# Side-chain replacements in a minibinder against phage PRD1 endolysin

The starting design was a 76-residue minibinder, modelled with its first and third helices lying against the endolysin of Enterobacteria phage PRD1. All structures and outcomes described here were computed from predicted complexes and their interfaces, and none was measured.

Target sequence: MQYTLWDIISRVESNGNLKALRFEPEYYQRRMERGDWDNSIIQNIRAANKCSLGTARMIYCSSWGAVQIMGFNLYLNGAFNLSVAHFMENEAYQVNEFRRFLLKNGLTEYTPERLASDKAARVKFAKVYNGAESYADLILQACQFYGVK

Starting binder: MKRKRGRLLSDEEKAEVVRRYIIEFFGIENEEFIEEVIKKANERDFDDLEVVQFVTEIMLFLFLNGKLPPVGEYRQ

Backbone model:
């Protein structure tokens, strides 16, 4: 009966799989074509992971963990400074970085109950978190699974 | 996340993409390793983006587990 926003979004993104990994090849190709890498983020990734530039760029363009945080968001300001291997092994790290992502994007006032009952709020969350309106339907389905309102 | 699939690559085209990504972007020159990944790619149908995703996810999975060959140490 107990559930959190983490439970809702992790179900939508990966069905709770802390080790979910997805490379985004179209996103990668756009970065390669435009050359618009954020070099400070790349250096954060390289320092934390002890990896080549090529590997760092692939990490940058991949979604990591149960809520599928992109590498460039995970390493944005250097606050998270551990490897992706540590991130994938530790739910507490993933929950903490999910909360940081919500704070950065103005999403901290969305409860599971609000997302279940208020369609306008659900659509706004979906657009900010994912970019697609159809993501709101997936959020509602996850809320229904947990018995939220 | 719903992408329309492009033209399927030949085995030779898949091998070229796999080789390019392992050598040029991961810096790994171990030919036996590269051939193993090519063999796995040739077991499946892929368009160009799918083979890139396939090889990259294999390489990242191996990286996570400490199983990648070191960069530049595998010259033949």

On the binder's helix 3, Gln53 and Glu57 hydrogen-bonded to the backbone of target Phe23, a strand residue, while Leu49, Thr56, Leu60, Phe63 and Leu64 covered the largely nonpolar surface nearby. From helix 1, Tyr21, Phe25 and Phe26 gathered around target Met58. This design served as the first running best.

1. Tyr21→Phe removed the hydroxyl from a helix 1 ring that touched target Tyr28 and Met58. In predicted binding, the variant tied with the running best and was set aside. Phe21 touched the same residues, suggesting that the ring sufficed for these contacts.

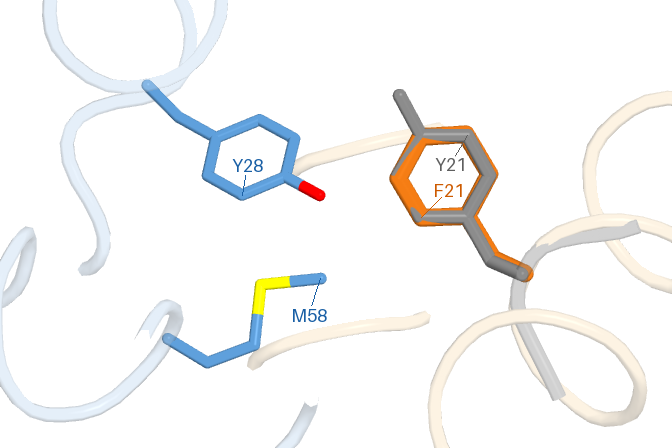
Tyr21→Phe beside target Tyr28 and Met58, with the old side chain gray, the new one orange and the target's residues blue. Each close-up shows one of several predicted models, with close polar atoms joined by dashes; only those that persist from model to model count as bonds in the text.

2. Thr56→Ala shortened a helix 3 side chain resting on target Phe23 and Met58. Predicted affinity was roughly maintained, and the running best stood. Alanine still reached both residues, so threonine's hydroxyl and extra bulk appeared to add little.

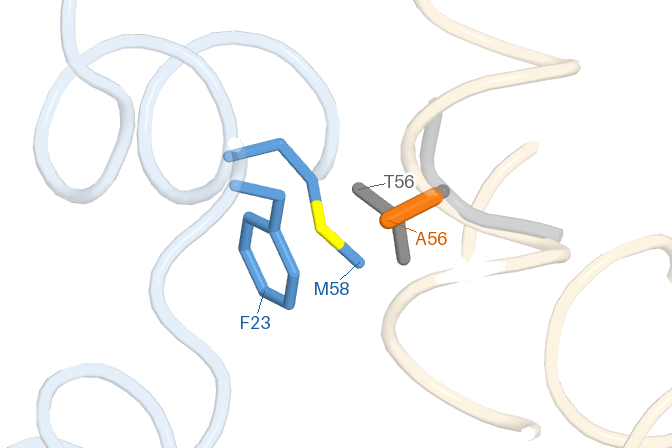
Thr56→Ala beside target Phe23 and Met58.

3. Gln53→Phe replaced the helix 3 amide that bonded to the target's Phe23 backbone and lay against its Pro25. The variant was predicted to bind far worse and was dropped. It could not be placed reliably on the target, leaving no contacts to interpret. A phenyl ring cannot make the amide's hydrogen bond, and its bulk may also have been hard to accommodate.

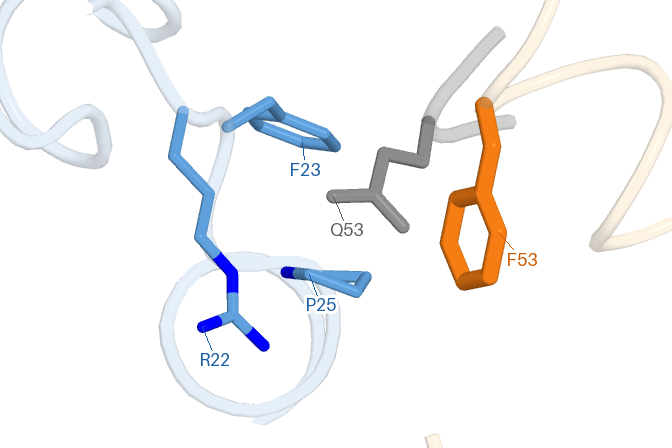
Gln53→Phe beside target Arg22, Phe23 and Pro25.

4. Phe26→Thr was combined with Gln53→Met. The helix 1 ring had touched target Thr55 and Met58, and the glutamine had bonded to target Phe23. By computation this looked like a downgrade, and it was not kept. Thr26 made no lasting contact, while Met53 stayed against target Pro25 without the hydrogen bond. This fitted a need for a polar group at position 53, although either replacement could have been responsible.

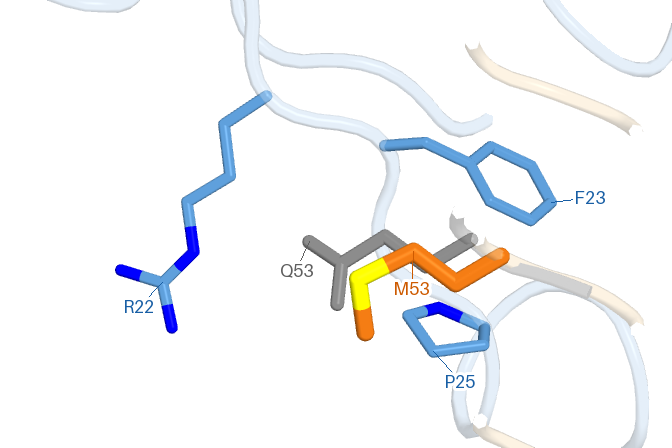
Gln53→Met beside target Arg22, Phe23 and Pro25.

5. Arg3→Asp reversed the charge of a loop residue touching target Glu26, and Phe25→Met replaced a helix 1 ring touching target Met32 and Met58. The predicted verdict for binding was a probable impairment, so the running best stood. Asp3 had no stable partner, Met25 only grazed the target, and binder Phe26 lost its contacts, although the binder's tail reached target Ser52. Repulsion from Glu26 and looser helix 1 packing were both plausible causes.

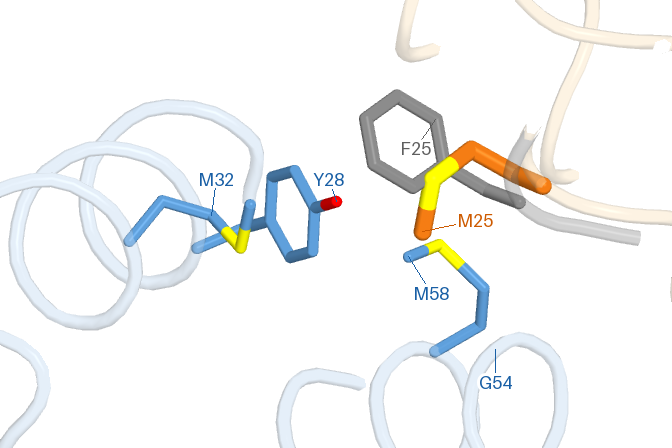
Phe25→Met beside target Tyr28, Met32, Gly54 and Met58.

6. Glu57→Met replaced the helix 3 carboxylate that lay against target Phe23 and bonded to its backbone. As a result, predicted affinity fell sharply, and the variant was dropped. Met57 touched target Leu21 and Arg22 instead, and binder Leu60 parted from target Trp64. The lost hydrogen bond had probably helped to position the helix, something nonspecific packing does poorly.

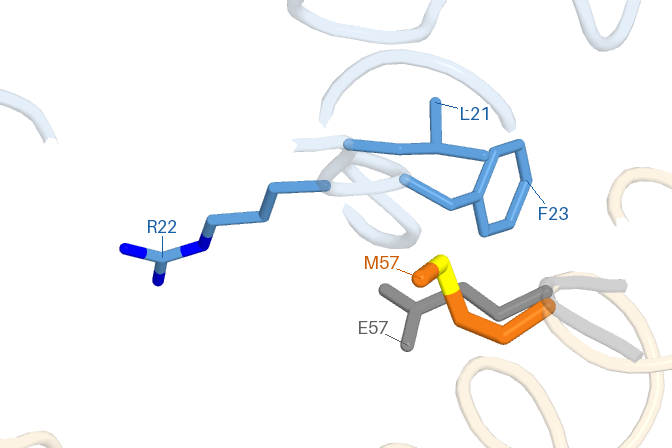
Glu57→Met beside target Leu21, Arg22 and Phe23.

7. Met1→Trp enlarged a terminal residue with no regular target partner, while Glu57→Gln neutralized the acid bonded to target Phe23. In predicted binding, the advantage probably lay with the running best, which stayed. Trp1 reached target Arg22, Pro25 and Glu26. Gln57 kept the backbone hydrogen bond but no longer nestled against Phe23. Keeping the bond may explain why the setback seemed milder than with methionine, though the tryptophan's effect could not be separated.

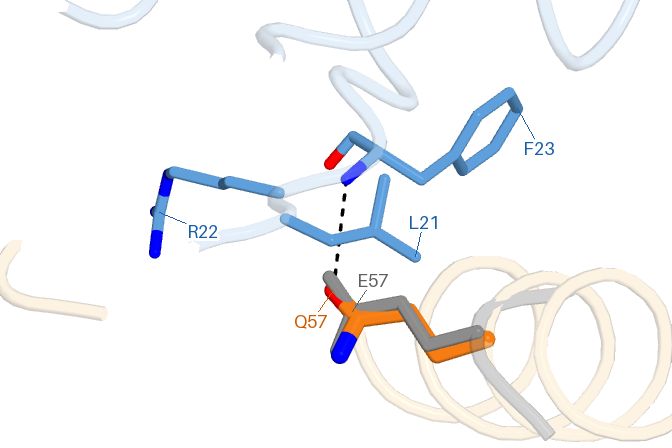
Glu57→Gln beside target Leu21, Arg22 and Phe23.

8. Thr56→Ser and Phe63→Tyr both altered helix 3, where the threonine had touched target Phe23 and Met58, and the ring target Asn49, Cys51 and Thr55. Modelled affinity worsened greatly, and neither was kept. Ser56 lost Met58, while Tyr63 gained a hydrogen bond to the Asn49 backbone, and helix 1 gave up some contacts. Since alanine had been tolerated at 56, small size was an unlikely cause. Greater polarity at either site may have cost more in shedding water than the new bond repaid.

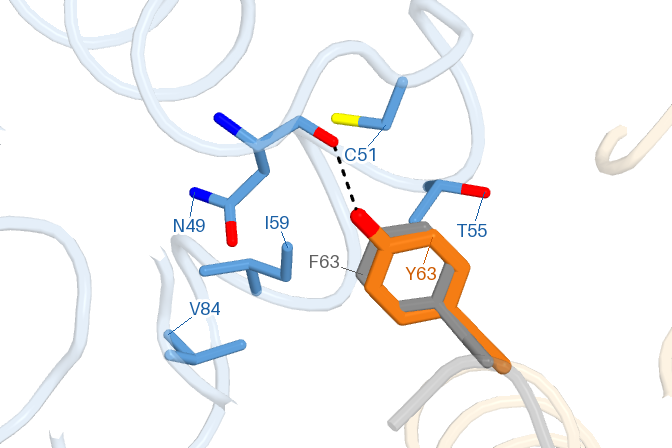
Phe63→Tyr beside target Asn49, Cys51, Thr55, Ile59 and Val84.

9. Phe63→Lys and Leu64→Ile changed neighbours on helix 3. The ring had met target Asn49, Cys51 and Thr55, and the leucine target Trp64, Val84, Ala85 and Met88. The variant was predicted to bind better and became the running best. Lys63 retained only Thr55, Ile64 retained all but Ala85, and binder Phe61 now reached target Leu21 and Met88, while helix 1 lost contacts. Isoleucine's branching may have suited this nonpolar patch, but this comparison alone could not assign the credit.

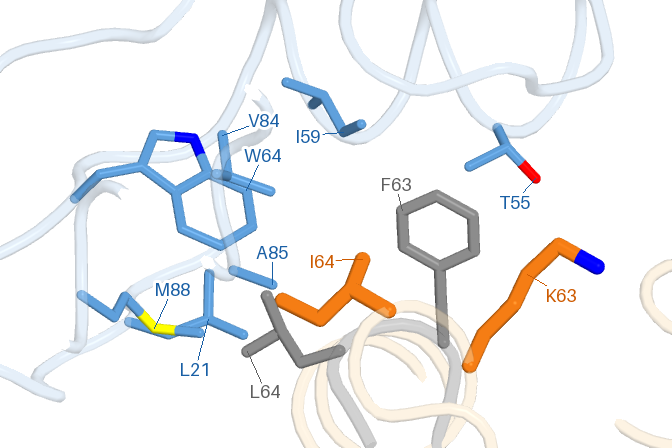
Leu64→Ile and Phe63→Lys beside target Leu21, Thr55, Ile59, Trp64, Val84, Ala85 and Met88.

10. Phe25→Thr, Thr56→Ile and Leu60→Lys came together. Phe25 now had no consistent partner, Thr56 touched target Phe23 and Met58, and Leu60 sat among target Leu21, Met58 and Trp64. By computation this looked like a severe downgrade, and it was discarded. No dependable binding arrangement emerged. Burying lysine's charge among hydrophobic residues was a likely cause, though the other replacements may have contributed.

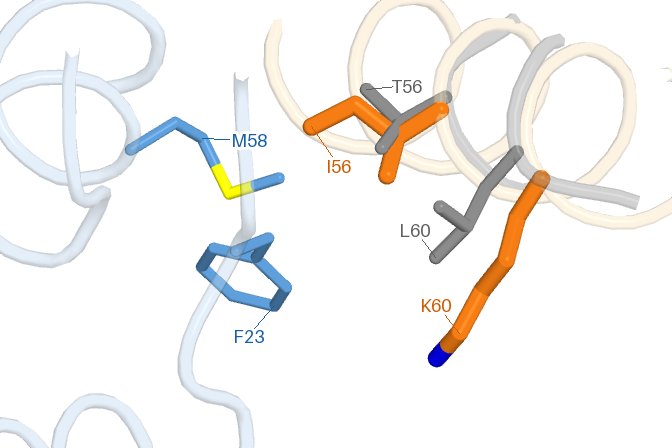
Leu60→Lys and Thr56→Ile beside target Phe23 and Met58, with the old binder laid onto the new pose.

11. Phe61→Lys replaced the helix 3 ring touching target Leu21 and Met88. The predicted verdict for binding was impairment, and Phe61 stayed. Lys61 kept Leu21 but lost Met88, and binder Leu60 lost target Met58. A flexible, charged side chain presumably covered this hydrophobic surface less well than a ring.

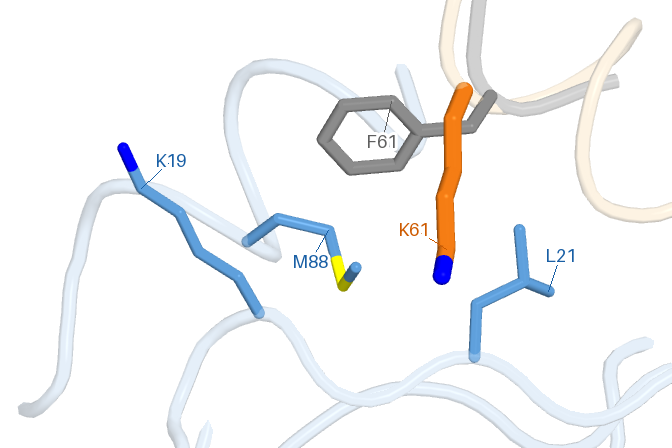
Phe61→Lys beside target Lys19, Leu21 and Met88.

12. Tyr21→Phe was paired with Lys39→Glu on helix 2, neither position being in regular contact with the target in the running best. As a result, predicted affinity decreased, and the pair was dropped. Phe21 reached target Met58 and Glu39 remained unengaged, while binder Phe61 lost its contacts and Ile64 lost target Val84. The contacts at the replaced positions did not explain the decline, although the charge reversal may have acted indirectly.

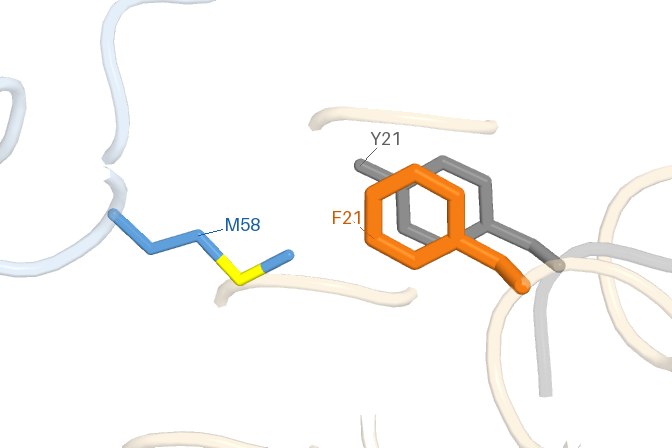
Tyr21→Phe beside target Met58.

13. Lys63→Phe restored the original ring where lysine had touched only target Thr55. The advantage in predicted binding went to the variant, which became the running best. Phe63 again met target Asn49, Cys51 and Thr55, and helix 1 regained contacts with target Thr55 and Met58, so the ring apparently filled this site better. The design now differed from the start only by Leu64→Ile, which identified that replacement as the helpful part of variant 9.

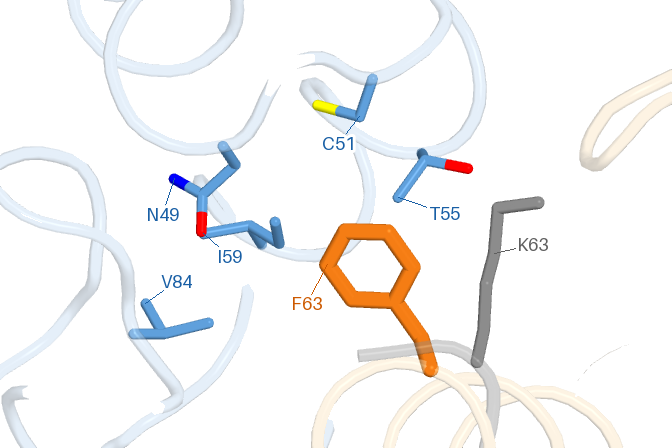
Lys63→Phe beside target Asn49, Cys51, Thr55, Ile59 and Val84.

14. Tyr21→Phe, Phe26→Gln and Thr56→Ala altered residues that all touched target Met58, with Phe26 also meeting target Thr55 and Thr56 target Phe23. Predicted affinity improved, and all three were carried forward. Phe21 lay against target Tyr28 and Met58, Gln26 hydrogen-bonded to Tyr28 while touching target Gly54 and Met58, and Ala56 kept Phe23. Binder Val52 and Met59 gained contacts with target Pro25 and Met58, respectively. The replacements at 21 and 56 had each been neutral in the starting design, making the new hydrogen bond a plausible explanation, but no variant isolated it.

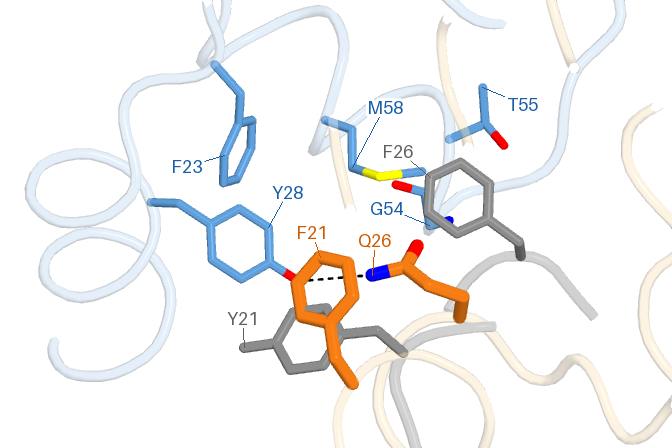
Phe26→Gln and Tyr21→Phe beside target Phe23, Tyr28, Gly54, Thr55 and Met58.

Variant 14 was the best design overall. It differed from the start by Tyr21→Phe, Phe26→Gln, Thr56→Ala and Leu64→Ile, and was predicted to bind far better, with a confidently modelled interface.

Final binder: MKRKRGRLLSDEEKAEVVRRFIIEFQGIENEEFIEEVIKKANERDFDDLEVVQFVAEIMLFLFINGKLPPVGEYRQ

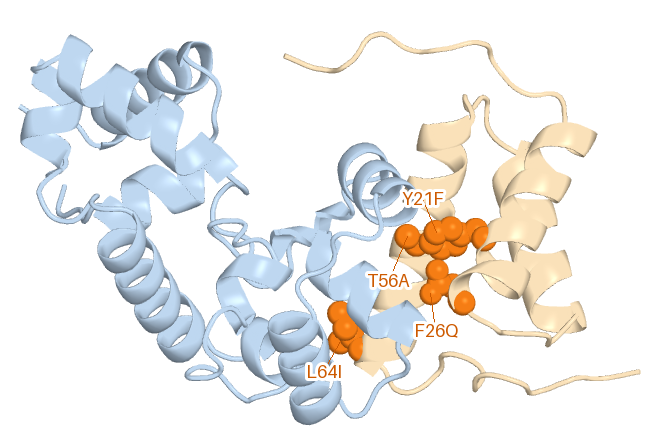
The final complex, with the target pale blue, the binder pale orange and the side chains that differ from the start as orange spheres.

Against this target, the predictions favored an interface carried mainly by helix 3, with Gln53 and Glu57 hydrogen-bonding to the target's Phe23 backbone. Beyond that polar pair they favored hydrophobic side chains: Leu60 among target Leu21, Met58 and Trp64, phenylalanine over lysine at 61 and 63, and isoleucine over leucine at 64. Alanine was enough at 56. On helix 1, either ring tried served at 21, and the favored combination placed Gln26 within bonding reach of target Tyr28.

The predictions argued most directly against nonpolar replacements at 53 or 57 and lysine at 61 or 63. On the weaker evidence of combined replacements, they also disfavored lysine at 60, tyrosine at 63 with serine at 56, and probably aspartate at 3 with methionine at 25. The best design instead kept Phe25 against target Met32 and Arg3 in a salt bridge with target Glu26.